# Side-chain replacements in a nanobody modelled against a bacterial Se/S carrier-like protein

Target, a putative Se/S carrier protein-like domain-containing protein: MKFERYIYLMVRDGLIIFNSVHKVMSAEKYLKSCGVNAKVMPVPRQLSSDCGLALVFPLDELEVTRTVLAEPEYAEHSLYALEAGGEYRLMR

Starting nanobody (VHH): QVQLQESGGGLVEAGGSLRLSCLGSGLTSEVYRYGWFRQAPGKEREFVASINRHGTITNYADSVKGRFTISRDNAKNTVYLQMSSLKPEDTAVYYCAGKQLGEPLVWGQGTQVTVSS

This is the structural model for those sequences.
């Protein structure tokens, strides 16, 4: 897959990984109801060789997204930012 | 599917002004940020400006700050680039780009801007 570095200059993507497909689907619905433009996508290969689903969202919506992820149901997650050059960086 | 079409390019004297337009069609509700890029002959394509779909967040390349303004008219599905105080080094093909979540950028065909001294 060819990374297009101009994406970084527009807006970075954020990525959320859960341990459960049910959590991915429910989090997508909840995030959308809060106005976050979230979308389900396959977990990128650099992050896992296993089949799985992740949520992608615009990183400039991070504050609202973190509020949703603070709910007990979603507390177990990994949050990443897409960096220049196509690398995903784990966020705190 | 989103399609973008630029217009408004042309020949202008240094110090002059032009307004570029980028008309979006198709699934424009999927685009949450638009941008302008430019490419001069023999150079890499470079970022010029970007705007979110609400018009509340804008970014500019340092080389154009204070001279160029990006804006949008949601009712017309159009993004504008108002260029003022143009310089010969602004000569380039200008491209509109749209960002859909998790996808590569969607590009327009480009519009030529030529600034004569």
């Amino acid at each position: 897959m060819k990374f297009e570095r101009y994406i970084y200059l527009m807006v970075r993507d954020g990525l959320i990984i859960f341990n459960s497909v049910h959590k991915v689907m429910s989090a997508e619905k909840y995030l959308k109801s809060c106005g976050v433009n979230a979308k389900v996508m396959p977990v990128p290969r650099q992050l896992s060789s296993d089949c799985g689903l992740a949520l992608v969202f615009p990183l400039d919506e991070l504050e609202v997204t973190r509020t949703v992820l603070a709910e007990p149901e979603y507390a177990e997650h990994s949050l990443y930012a897409l960096e220049a050059g196509g690398e995903y960086r784990l966020m705190r | 599917q989103v399609q973008l079409q630029e217009s408004g390019g042309g020949l202008v004297e240094a110090g002059g002004s032009l307004r570029l337009s980028c008309l979006g069609s198709g699934l424009t509700s999927e685009v949450y940020r638009y941008g302008w890029f430019r490419q001069a002959p023999g150079k890499e394509r470079e970022f010029v400006a970007s705007i979110n779909r609400h018009g509340t967040i804008t970014n500019y390349a340092d080389s154009v700050k204070g001279r160029f303004t990006i804006s949008r008219d949601n009712a017309k599905n159009t993004v504008y680039l108002q260029m003022s105080s143009l310089k010969p080094e602004d000569t380039a093909v200008y491209y509109c780009a749209g960002k859909q979540l998790g996808e590569p950028l969607v590009w327009g065909q480009g519009t030529q801007v030529t600034v004569s001294s």

The target site comprised a helical face (R5, Y6, I7, L9), the adjoining loop (M10, V11), strand residues including D13, K39 and V56 to P58, and a polar edge (N37, D60). The nanobody's framework covered the helix, while its CDR loops reached the rest. Residues are numbered sequentially along each chain, not by an antibody scheme.

All structures and outcomes were computed, and real binding may differ. Each round was compared with the reference, the best design up to that point.

## Round 1: Y32→R

Y32→R in CDR1 came out behind in the prediction. The tyrosine had rested against target V11 and P58 and hydrogen-bonded to D13. The arginine variant could not be placed reliably, so the cause remained unclear.

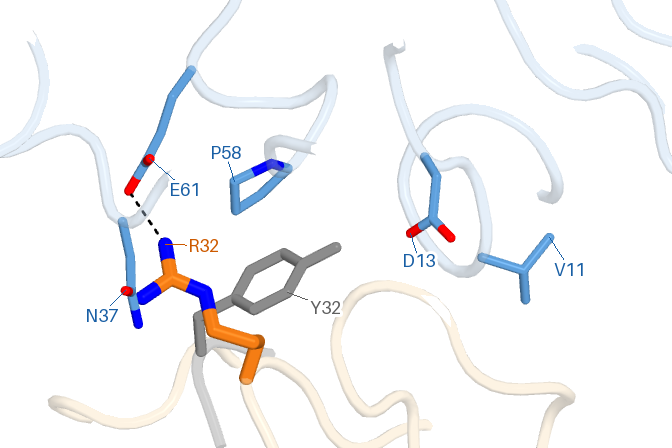
Y32→R near target V11, D13 and P58, with the old side chain gray, the new one orange and target residues blue. Here and below, any dashes link polar atoms that lie close in one sampled model; the text counts only contacts that most of the models share.

## Round 2: L105→P

L105→P in CDR3 finished level with the reference, which was kept. Leucine had touched target Y6, I7 and M10 and made a backbone hydrogen bond to E4. Proline, which lacks a backbone NH, retained only I7, at no evident cost.

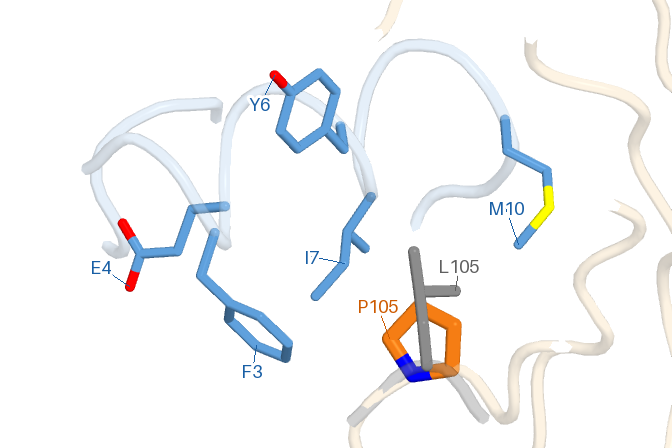
L105→P beside target E4, Y6, I7 and M10.

## Round 3: R53→N

The prediction was essentially unchanged by R53→N in CDR2, and it was not adopted. Both side chains hydrogen-bonded to target N37, suggesting that this contact needed no charge. Binder L101 added a backbone hydrogen bond to target K39.

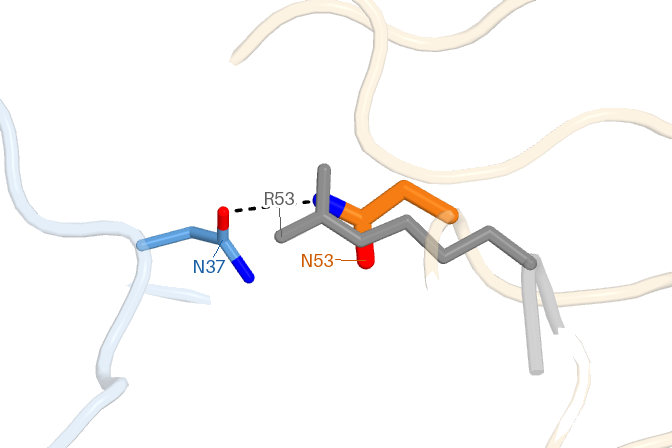
R53→N beside target N37.

## Round 4: R33→E and L105→A

Together, R33→E in CDR1 and L105→A ran even with the reference and were set aside. Glutamate still lay against target M10 and V11, but lost arginine's salt bridge to D60 and hydrogen-bonded to the backbone of V11 instead of M10. Alanine reached only target I7, and binder W107 left target Y6. Gains and losses may have cancelled.

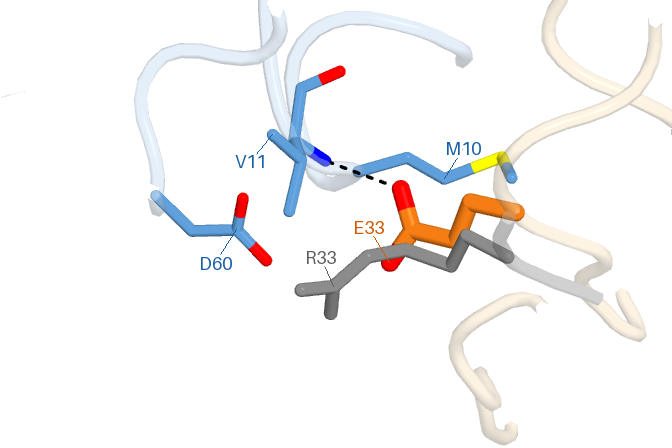
R33→E with target M10, V11 and D60.

## Round 5: G102→Q

G102→Q in CDR3 came out ahead in the prediction and became the reference. Glycine had only grazed target D13 and V56, whereas glutamine packed against M41 and V56, probably filling unused space. The pose also shifted, moving binder Y32 and R33 from target V11 toward R12 and bringing two positive charges together.

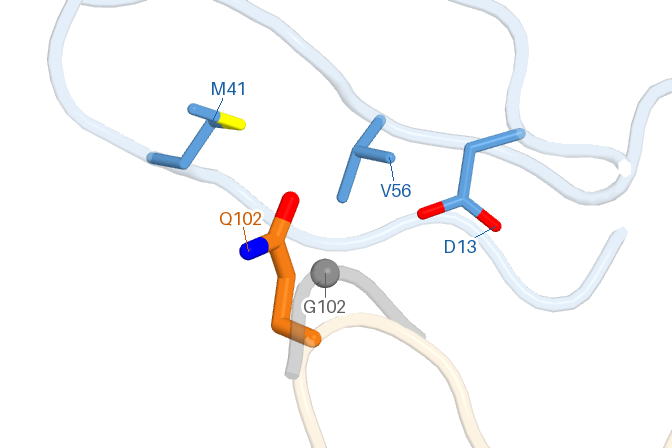
G102→Q among target D13, M41 and V56.

## Round 6: R53→Q

R53→Q fell behind the new reference. Arginine in this pose formed a salt bridge with target E61, which glutamine exchanged for a hydrogen bond to N37. CDR1 also slid back from target R12 to V11, so the cost could not be assigned to the lost charge alone.

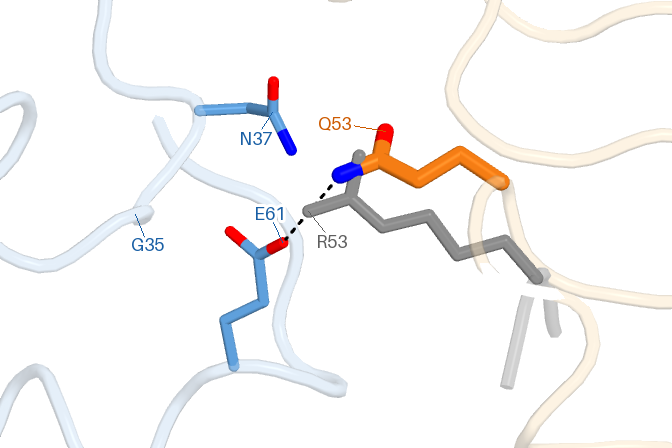
R53→Q with target G35, N37 and E61.

## Round 7: R33→E

On its own, R33→E came out behind in the prediction. It removed the like-charge pairing with target R12 and hydrogen-bonded to the V11 backbone, but gave up the D60 salt bridge. Binder Y32 lost its hold on target R12, and new hydrogen bonds from binder N52 and Q102 apparently did not compensate.

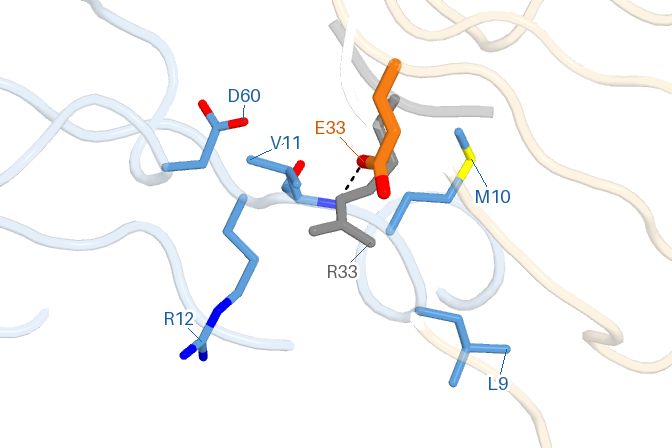
R33→E near target M10, V11, R12 and D60.

## Round 8: L105→P

Tried on the Q102 reference, L105→P ended up behind. Leucine had covered target I7 and M10, and the proline variant had no dependable pose. The contrast with round 2 suggested that tolerance of proline depended on the rest of CDR3.

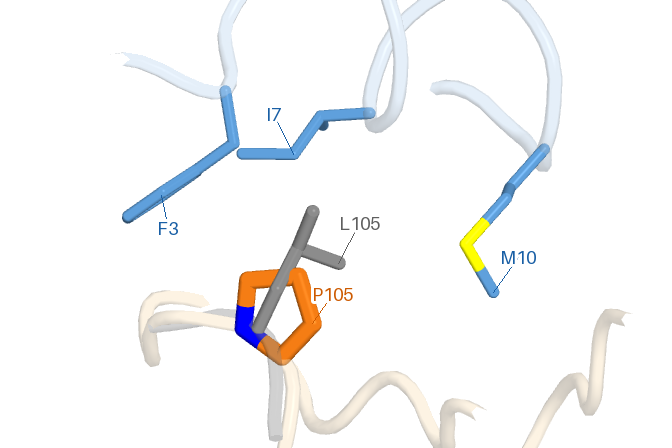
L105→P near target F3, I7 and M10.

## Round 9: R33→Y and L101→Y

The pair R33→Y and L101→Y trailed in the prediction. Arginine had paired with target D60, and the CDR3 leucine had nestled among target K39, V56, F57 and P58. Two aromatic rings may have been too bulky, but the pose was uncertain and their effects could not be separated.

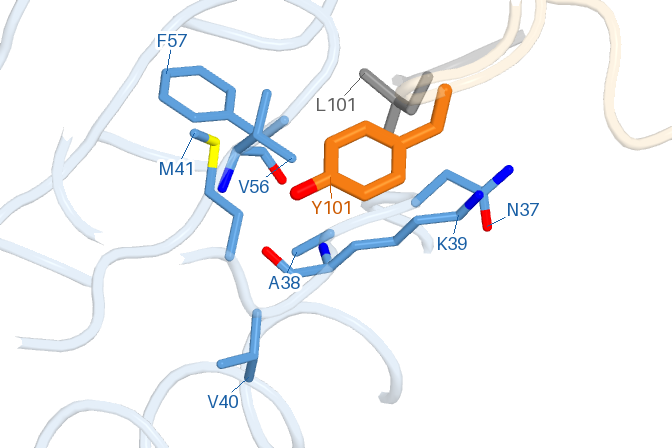
L101→Y overlaid on the reference pose, near target K39, V56 and F57.

## Round 10: R33→I

R33→I came out far behind, with no trustworthy placement. Isoleucine could offer neither the salt bridge to target D60 nor a side-chain hydrogen bond to the nearby backbone. The position therefore seemed to need a polar group.

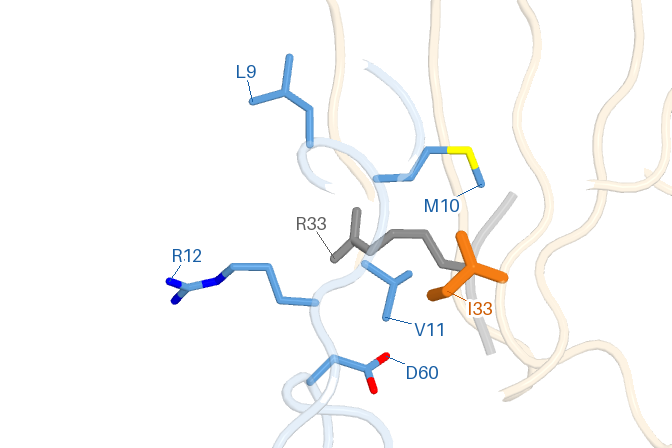
R33→I near target M10, V11, R12 and D60.

## Round 11: T28→I and Y32→V

Two CDR1 replacements, T28→I and Y32→V, moved ahead in the prediction, and both were carried forward. Position 28 made no steady contact before or after. Valine gave up tyrosine's hydrogen bonds to target R12 and D13, kept P58 and added packing against N37. As the pose shifted, binder R33 left target R12 for V11 and the M10 backbone. Relief of that repulsion may have helped, although neither replacement was tested alone.

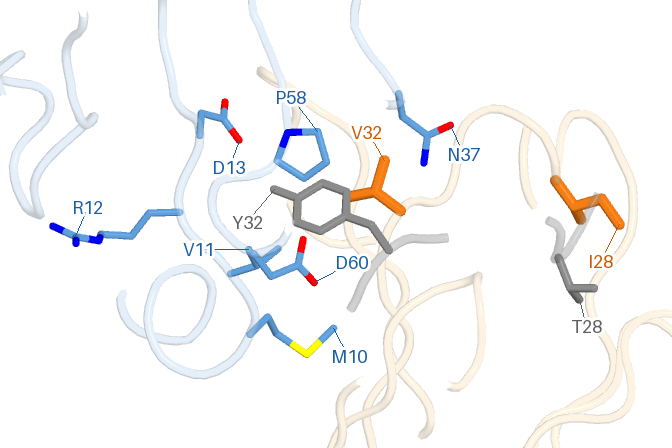
Y32→V and T28→I, with target residues including R12, D13, N37 and P58.

## Round 12: L105→F

With L105→F, the design dropped far behind. Phenylalanine touched the same target residues as leucine (Y6, I7, M10) but lost the backbone hydrogen bond to E4. Smaller residues had shed that bond without penalty in rounds 2 and 4, so the ring's bulk was a likelier cause.

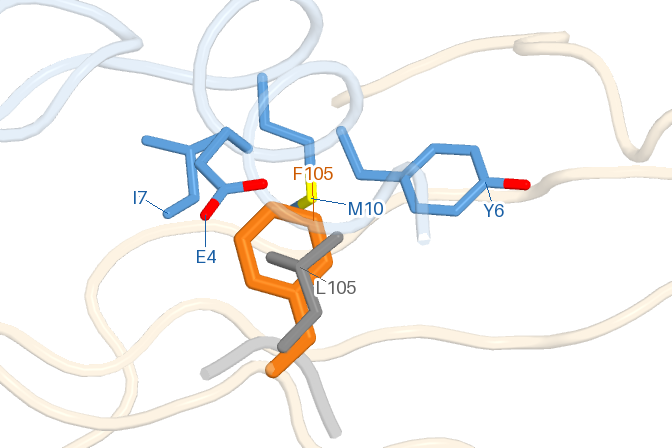
L105→F against target E4, Y6, I7 and M10.

## Round 13: R33→D

The prediction put R33→D ahead, making it the reference. Aspartate stayed against target M10 and V11 and hydrogen-bonded to the V11 backbone, where a carboxylate can accept from an NH. The salt bridge to target D60 disappeared, but binder N52 now hydrogen-bonded to D60, and binder R53 to the target G35 backbone. Glutamate had made similar contacts without a gain, so the shorter reach or the altered CDR1 may have mattered.

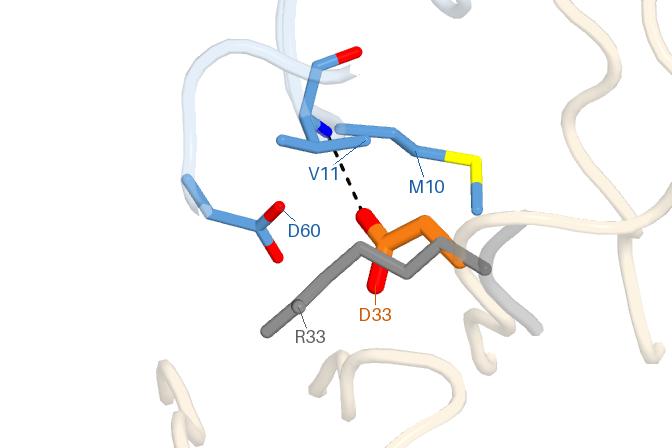
R33→D with target M10, V11 and D60.

## Round 14: R53→Q

On the D33 reference, R53→Q came out ahead and was retained. Arginine's bonds to the target G35 backbone and E61 gave way to both a hydrogen bond and packing with N37. That packing had been absent in round 6, suggesting that the intervening CDR1 changes let glutamine sit more closely.

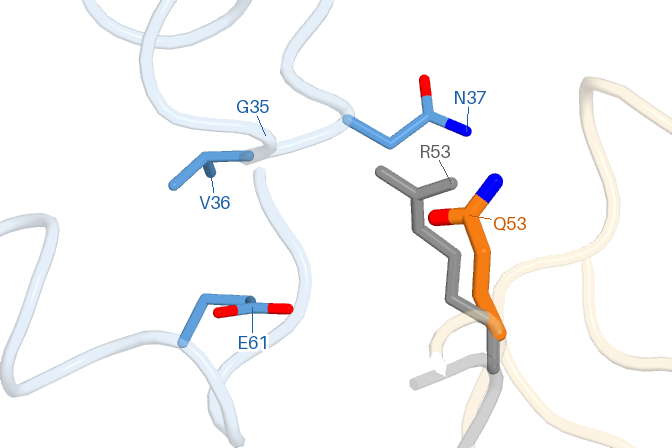
R53→Q beside target G35, V36, N37 and E61.

## Round 15: H54→L

H54→L in CDR2 landed far behind in the prediction. Histidine had hydrogen-bonded to the target G35 backbone and E61, which a leucine side chain cannot do. The variant's pose was unreliable, but the loss of these polar anchors was a plausible cause.

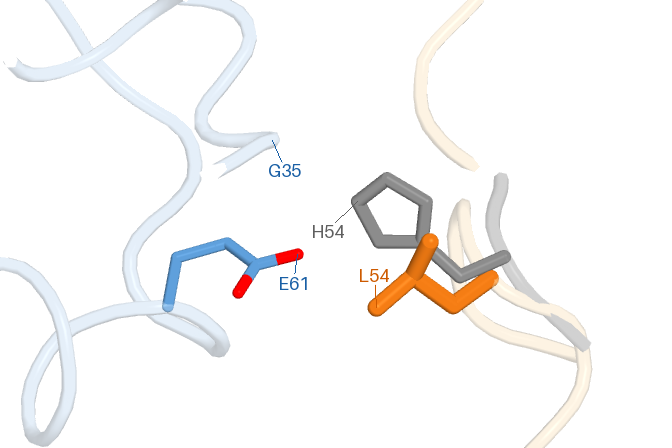
H54→L overlaid on the reference pose, beside target G35 and E61.

## Round 16: V32→Y and Q102→V

Combining V32→Y with Q102→V left the design far behind. Tyrosine regained target V11 and D13 but left N37. Glutamine had by now formed side-chain hydrogen bonds to target D13 and Y88. Valine lost these and the M41 contact, keeping V56 and a backbone bond to D13. The pose shifted and the framework lost contacts with the target helix; either replacement could have been responsible.

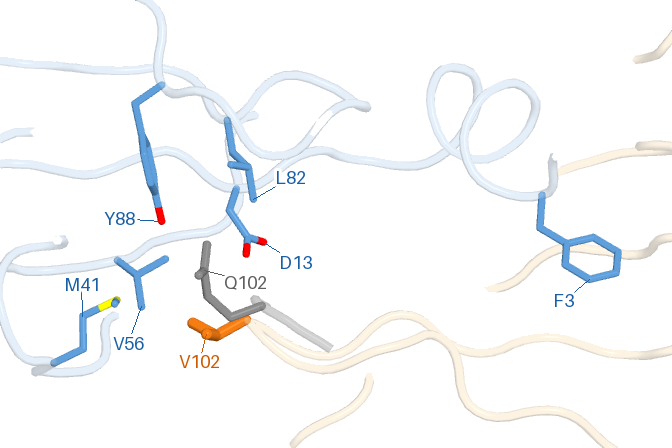
Q102→V among target D13, M41, V56 and Y88.

## Round 17: D33→E and P104→S

D33→E with P104→S in CDR3 came out far behind in the prediction. Glutamate reproduced aspartate's contacts with target M10 and V11, and serine, like proline, only brushed target I7. Binder L101 and Q102 lost hydrogen bonds to target K39 and D13, respectively, although binder E30 gained a salt bridge to K39. A longer acid or a looser CDR3 might have disturbed the fit, but the local contacts did not settle it.

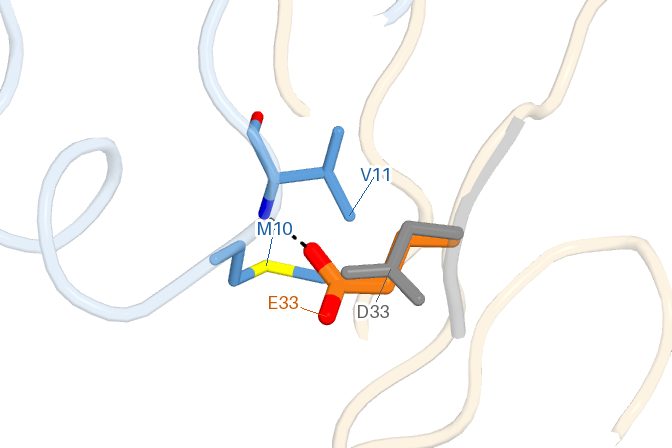
D33→E against target M10 and V11.

## The final design and what the predictions favored

The best design came from round 14 and carried T28→I, Y32→V, R33→D, R53→Q and G102→Q. It came out far ahead of the start in the prediction, with a confidently modelled interface.

Final nanobody: QVQLQESGGGLVEAGGSLRLSCLGSGLISEVVDYGWFRQAPGKEREFVASINQHGTITNYADSVKGRFTISRDNAKNTVYLQMSSLKPEDTAVYYCAGKQLQEPLVWGQGTQVTVSS

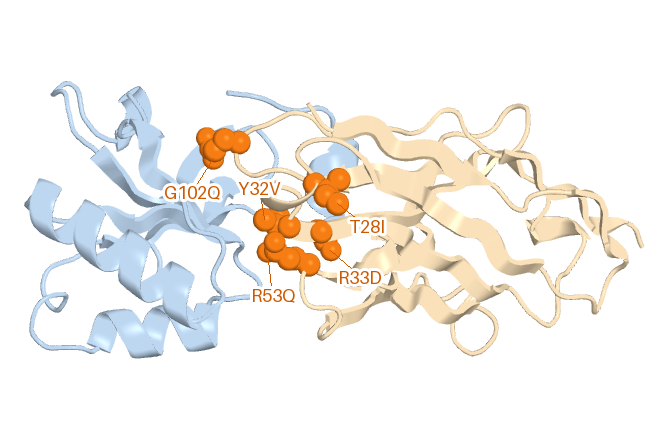
The final complex, with the target pale blue, the binder pale orange and side chains that differ from the start as orange spheres.

The predictions favored a hydrophobic cover over target Y6, I7, L9 and M10, supplied by binder F37, F47, L105 and W107, flanked by salt bridges from binder E44 to target R5 and binder K99 to target D13. On the target strands, they favored leucine at binder 101 against V56 to P58, and glutamine at 102, long enough to pack on M41 and polar enough to bond with D13 and Y88.

In CDR1, the preferred combination was a compact valine at 32, alongside I28, and a short acid at 33 facing the target V11 backbone. CDR2 did best with hydrogen-bonding side chains: N52 toward target D60, Q53 toward N37, and H54 toward G35 and E61.

The predictions argued against arginine at binder 32, isoleucine at 33, leucine at 54, and phenylalanine or, once Q102 was present, proline at 105. Salt bridges at 33 and 53 were dispensable, but replacing those arginines helped only after the changes at 28 and 32, so these preferences are best applied together.